# Fitting a nanobody to a Clp ATPase C-terminal domain

A negatively charged aspartate on a strand is the most distinctive residue of this site, which also takes in a neighbouring helix and several loops. The target is a Clp ATPase C-terminal domain-containing protein from a Gammaproteobacteria bacterium, and the binder is a nanobody. Every structure and outcome here is computed, with nothing measured in a laboratory.

Target: MPKKLGQIARLTQRLVDRDLDFQVTEKAIERLAALGFDPVYGARPLKRTIRSELESPLAQSILSGQFNSGDTIVSDFDGTGFTLECYIQPTAQVA

Starting binder: DVQLQASGGGSVQAGGSLRLSCVASQNLPGAFEVGWYRQVPGSQRERVALIVLGYAFYAGSVEGRFTISRDNAKNSIYLQMNNLKPEDSAVYYCRALYRPRYWGQGTQVTVSS

Computed backbone of the complex, before any changes:
Amino acid sequence: MPKKLGQIARLTQRLVDRDLDFQVTEKAIERLAALGFDPVYGARPLKRTIRSELESPLAQSILSGQFNSGDTIVSDFDGTGFTLECYIQPTAQVA
Amino acid sequence: DVQLQASGGGSVQAGGSLRLSCVASQNLPGAFEVGWYRQVPGSQRERVALIVLGYAFYAGSVEGRFTISRDNAKNSIYLQMNNLKPEDSAVYYCRALYRPRYWGQGTQVTVSS
């Protein structure tokens, strides 16, 4: 597990405080680690990659109203790109 | 599927301690996050403590007083609550996210002055 996962954990915590659950699949974490490696700069590209592939698209989707309070957002890697999908919580729907 | 059972609530004097437990029916090691939340009637549910990827986060009002932990072998999540205050009185809920979960029944914590 990459040592820089604290950025993802902090992002998750901020979303939980906005009543949004967030998880990143193991496949997506592995891909982020692969993209974030640079023999010269070490893990510096990882922080930039997390920002560009997760944080920025997520912020844009939230601002555009794609996700609602109580939603679970899942970031995955589909072989060609990172995805953000909404998984609707049954509790939010029945309450 | 996975069920979460919270327990350990009760009545305690201000300054006291309680330890809440939450048992998942299975597969806690697969959970991306685990957490404790609380709610006072008429208010929104607030996050008390959270573990994500081995990092613990606390609400500012409980930091230094509460400790979240998980025991994956027992499929259990704990909340140690020390130096309790009347404003900590609430219904406490636990969650484990490896699929979205509904809010189940919580456990009542009441702190008297």

Numbering runs sequentially along each chain, without an antibody scheme. Each substitution is made in the binder and compared with the running best.

## Trial 1

Q: What does p.Phe32Ala do in CDR1?

A: It is predicted to be helpful and joins the running best. Phenylalanine rests on target Gln23 and Val24, whereas alanine only grazes Gln23. Binder Leu97 and Arg101 gain hydrogen bonds to target Gln23 and Gly70, respectively, and binder Glu33 no longer crowds the like-charged target Asp21, though binder Pro100 loosens from target Tyr87. Removing the ring may let the loops settle.

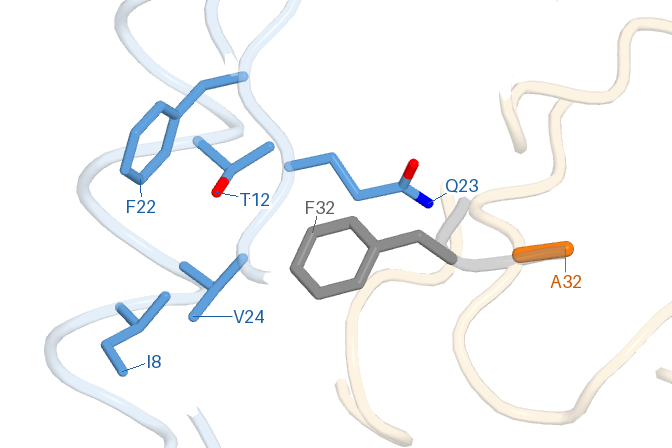
The p.Phe32Ala site, with the old side chain gray, the new one orange, and target residues including Gln23 and Val24 blue. Throughout, dashed lines are the polar contacts of just the one model drawn; the text follows the consensus of the predictions, so the two can differ.

## Trial 2

Q: How does p.Tyr102Asn fare in CDR3?

A: It is predicted to be very harmful. Neither residue holds a steady contact with the target, yet binder Leu97 loses target Asp21 and binder Arg101 loses its bond to target Gly70. Tyrosine may support the loop's shape.

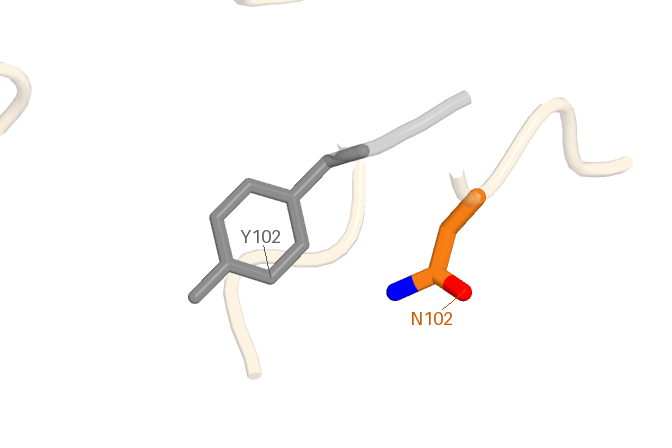
The p.Tyr102Asn site, with the old binder overlaid on the new pose and no target residue near enough to draw.

## Trial 3

Q: What follows from p.Arg95Asn in CDR3?

A: The change is predicted to be severely harmful, leaving no reliable pose. Arginine forms a salt bridge with target Asp21, and the short, neutral asparagine presumably lacks both the reach and the charge.

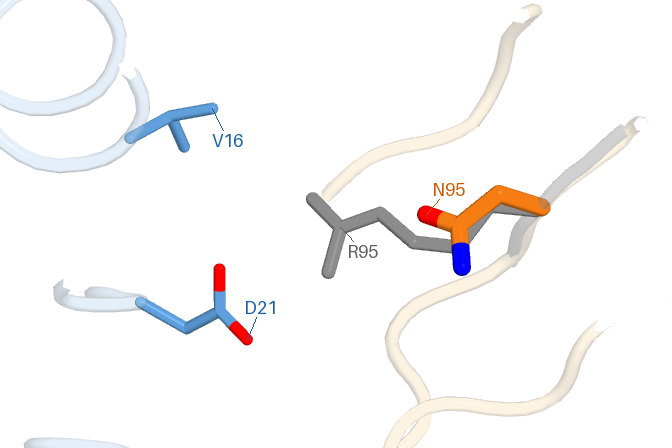
The p.Arg95Asn variant overlaid on the earlier pose, beside target Val16 and Asp21.

## Trial 4

Q: What happens with p.Phe57Ser in CDR2?

A: Serine is predicted to be very harmful, and the binder's placement becomes uncertain. Phenylalanine lies across Ala9, Arg10 and Gln13 of the target helix, a surface serine is probably too small to cover.

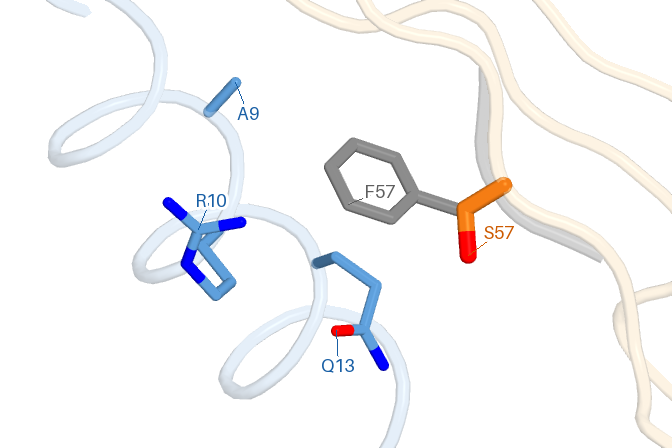
The p.Phe57Ser variant overlaid on the earlier pose, near target Ala9, Arg10 and Gln13.

## Trial 5

Q: And p.Phe57Met at the same position?

A: This is also predicted to be very harmful, with no dependable pose. Methionine is hydrophobic but flexible, which suggests that the helix favors a broad, flat ring.

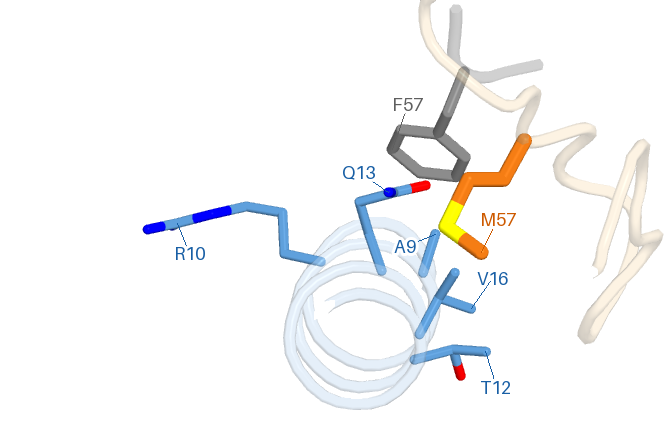
The p.Phe57Met site with target Ala9, Arg10, Thr12, Gln13 and Val16.

## Trial 6

Q: What is the effect of p.Tyr55Ser in CDR2?

A: It is predicted to be strongly harmful, and no convincing complex emerges. Tyrosine hydrogen-bonds to the target backbone at Pro2, Lys3 and Gly6 while resting against Pro2, Leu5, Gly6 and Ala9. Serine keeps a hydroxyl but probably cannot reach as far.

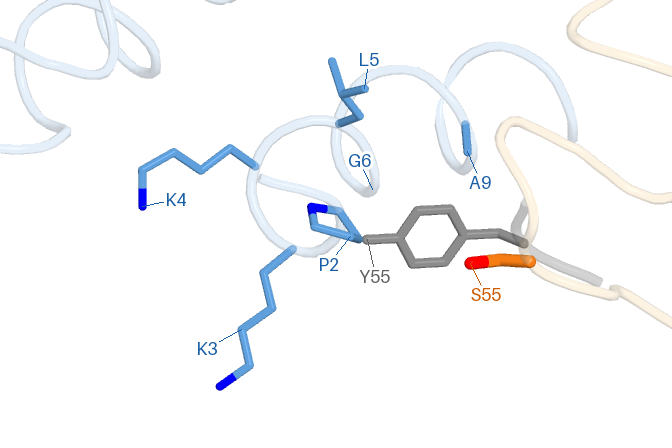
The p.Tyr55Ser variant overlaid on the earlier pose, near target Pro2 through Gly6 and Ala9.

## Trial 7

Q: How does p.Tyr55Leu compare?

A: Leucine, too, is predicted to be very harmful and yields no trustworthy pose. It offers bulk without a ring or a hydrogen-bonding group, so this spot may need one or both.

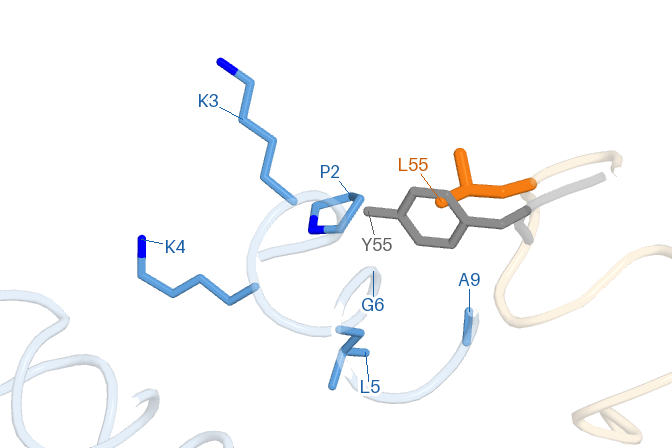
The p.Tyr55Leu variant overlaid on the earlier pose, near target Pro2 through Gly6 and Ala9.

## Trial 8

Q: What comes of p.Arg99Asn in CDR3?

A: The substitution is predicted to be severely harmful, leaving the docking unresolved. Arginine hydrogen-bonds to target Gln23 and lies against Val74 and Tyr87. Asparagine is likely too short to span them.

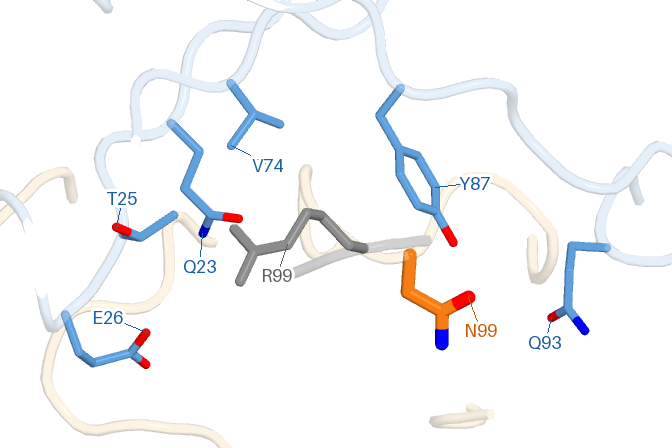
The p.Arg99Asn variant overlaid on the earlier pose, near target Gln23, Val74 and Tyr87.

## Trial 9

Q: What does p.Leu50Met do in CDR2?

A: It is predicted to be harmless but brings no gain, so leucine stays. Both side chains meet target Gln13 and Val16, suggesting that either hydrophobic shape serves. Binder Pro100 also settles against target Gln89.

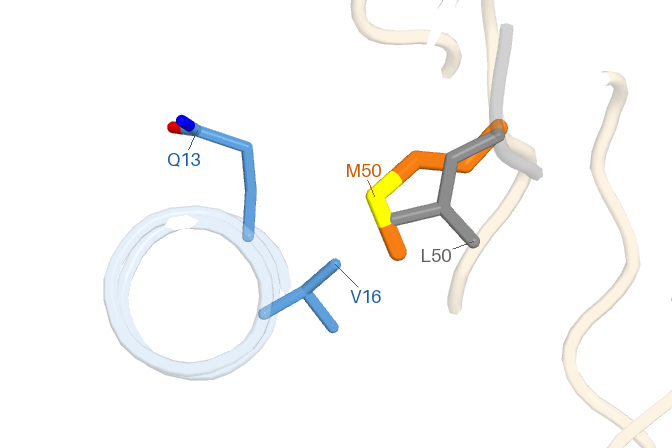
The p.Leu50Met site with target Gln13 and Val16.

## Trial 10

Q: How does p.Pro100Arg fare in CDR3?

A: Arginine is predicted to be helpful and is carried forward. Proline only brushes target Tyr87, Gln89 and Pro90, while arginine lies against Tyr87 and Gln89. New hydrogen bonds link binder Arg99's backbone to target Gln23 and binder Arg101 to target Asp71's backbone, and binder Tyr55 meets target Lys3. Longer reach and a freer backbone may both contribute.

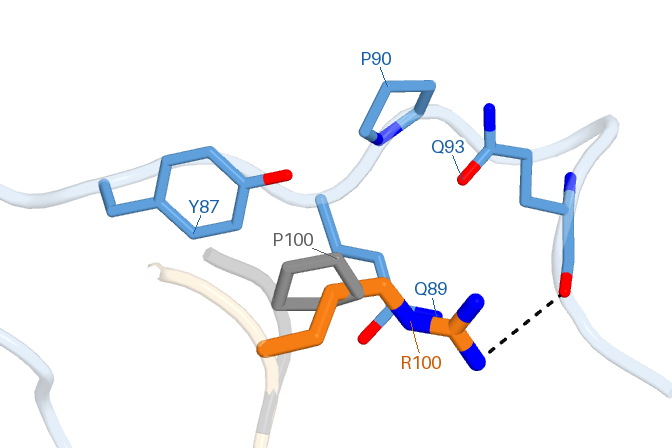
The p.Pro100Arg site with target Tyr87, Gln89 and Pro90.

## Trial 11

Q: What happens with p.Glu33His in CDR1?

A: It is predicted to be harmless, changes little and is not kept. Glutamate skims target Thr12, Phe22 and Gln23. Histidine rests on Gln23 and binder Ala31 meets target Glu26, apparently without benefit.

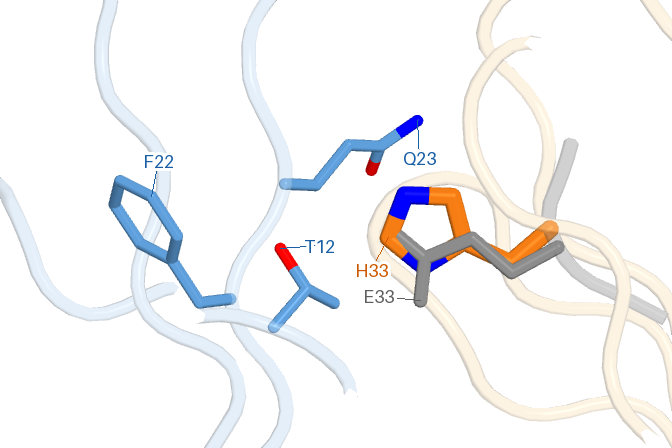
The p.Glu33His site with target Thr12, Phe22 and Gln23.

## Trial 12

Q: What follows from p.Ala31Asn in CDR1?

A: The change is predicted to be helpful and enters the running best. Asparagine keeps alanine's backbone hydrogen bond to target Gln23, adds a bond to Val24's backbone and touches Ile29. Reaching further onto the strand and nearby helix may explain the gain.

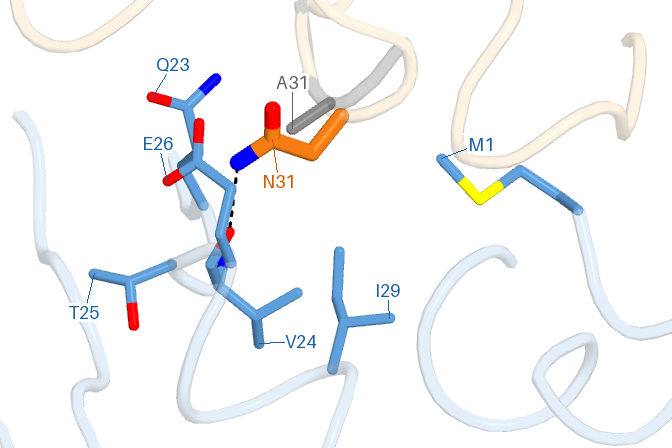
The p.Ala31Asn site with target Gln23, Val24 and Ile29.

## Trial 13

Q: What is the effect of p.Arg101Asn in CDR3?

A: It is predicted to be harmful. Arginine forms a salt bridge with target Asp21, bonds to the backbone of Gly70 and Asp71, and rests on Gly70. Asparagine retains only a hydrogen bond to Asp21, so charge and length probably matter.

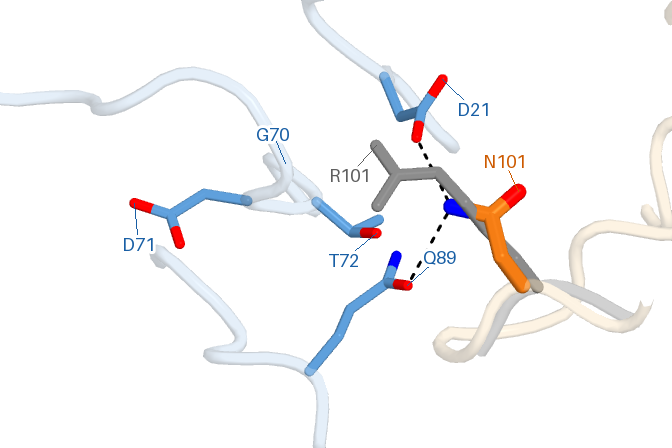
The p.Arg101Asn site with target Asp21, Gly70 and Asp71.

## Trial 14

Q: What does p.Tyr55His do in CDR2?

A: Histidine is predicted to be harmless, though with no advantage, and tyrosine stays. It preserves the bond to target Lys3's backbone and the contacts with Gly6 and Ala9, trading packing on Leu5 for Lys3. Binder Arg100 gains a hydrogen bond to target Gln89. Unlike serine and leucine, histidine is a hydrogen-bonding ring, which may be the requirement.

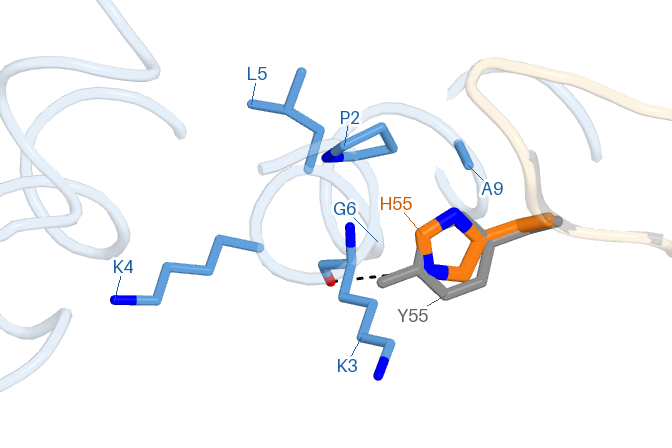
The p.Tyr55His site with target Lys3, Leu5, Gly6 and Ala9.

## Trial 15

Q: How does p.Glu33His fare with Asn31 now in the binder?

A: Again it is predicted to be harmless, with no real change, and is left out. Histidine replaces glutamate's faint contacts with packing on target Gln23, and binder Tyr55 bonds to target Gly6's backbone. Position 33 seems to contribute little.

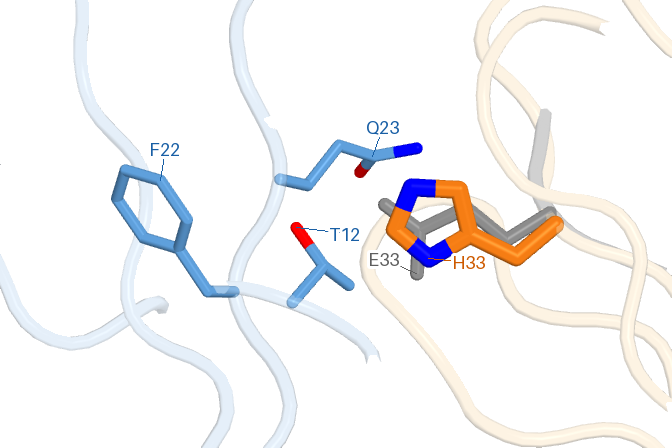
The p.Glu33His site beside target Thr12, Phe22 and Gln23.

## Trial 16

Q: What comes of p.Asn31Leu in CDR1?

A: The swap is predicted to be harmless and roughly even, so asparagine remains. Leucine keeps the backbone bond to target Gln23, loses the bond to Val24, and lies against Thr25, Glu26 and Ile29. Wider packing may compensate for the missing bond.

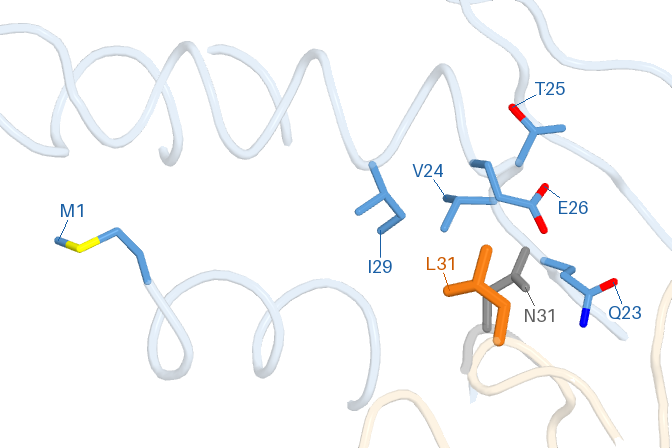
The p.Asn31Leu site with target Gln23 through Glu26 and Ile29.

## Trial 17

Q: What does p.Phe57Met do in the current running best?

A: It is predicted to be harmful, though less so than before. Methionine reaches target Ala9 and Gln13 but misses Arg10, and binder Leu50 loses target Gln13 and Val16. The intervening gains may hold the pose together without replacing the ring.

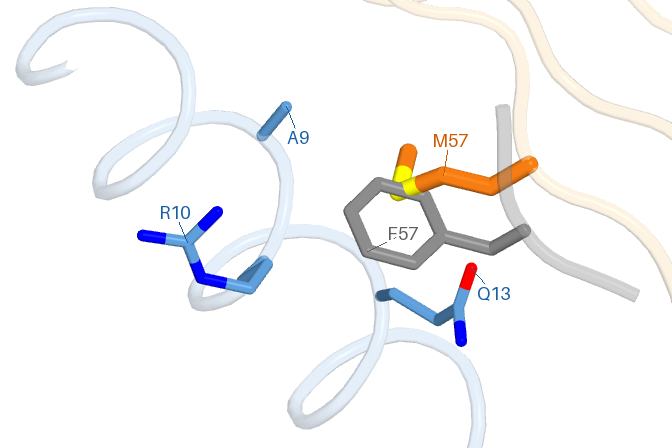
The p.Phe57Met site with target Ala9, Arg10 and Gln13.

## Trial 18

Q: What happens with p.Arg101Lys in CDR3?

A: Lysine is predicted to be harmless but no better, and arginine stays. The salt bridge to target Asp21 and the bond to Gly70 survive, while the Asp71 bond and Gly70 packing go. Binder Arg47 and Leu97 gain target Val16 and Thr72, respectively, as binder Leu50 loses target Gln13 and Val16. A long, positive side chain appears sufficient.

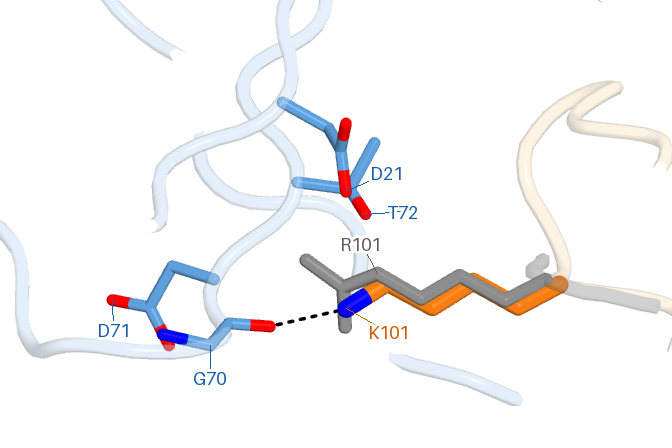
The p.Arg101Lys site with target Asp21, Gly70 and Asp71.

## The overall best design

The best design carries p.Ala31Asn/p.Phe32Ala/p.Pro100Arg. It is predicted to be far better than the start, with a confidently modelled interface.

Final binder: DVQLQASGGGSVQAGGSLRLSCVASQNLPGNAEVGWYRQVPGSQRERVALIVLGYAFYAGSVEGRFTISRDNAKNSIYLQMNNLKPEDSAVYYCRALYRRRYWGQGTQVTVSS

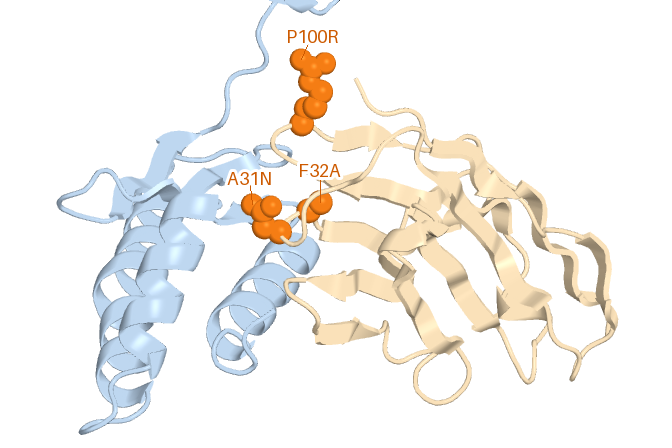
The final complex, with the target pale blue, the binder pale orange and the changed side chains as orange spheres.

## What this target wants

The predictions favor long, positive side chains facing target Asp21: arginine at binder position 95, and arginine or lysine at 101. Arginines at 99 and 100 suit the target's Tyr87 and Gln89 region.

Along the target's first helix, they favor phenylalanine at binder position 57 and a hydrogen-bonding ring, tyrosine or histidine, at 55. Position 50 accepts leucine or methionine. Binder Val52 and Leu53 also pack here, and framework Arg47 pairs with target Asp17, but these three are untested.

Beside the target's Gln23 strand, alanine is favored over phenylalanine at binder position 32, and asparagine or leucine over alanine at 31. The predictions argue against shortening the arginines at 95, 99 or 101 to asparagine, removing the rings at 55 or 57, or replacing binder Tyr102 with asparagine, even though it makes no steady contact with the target.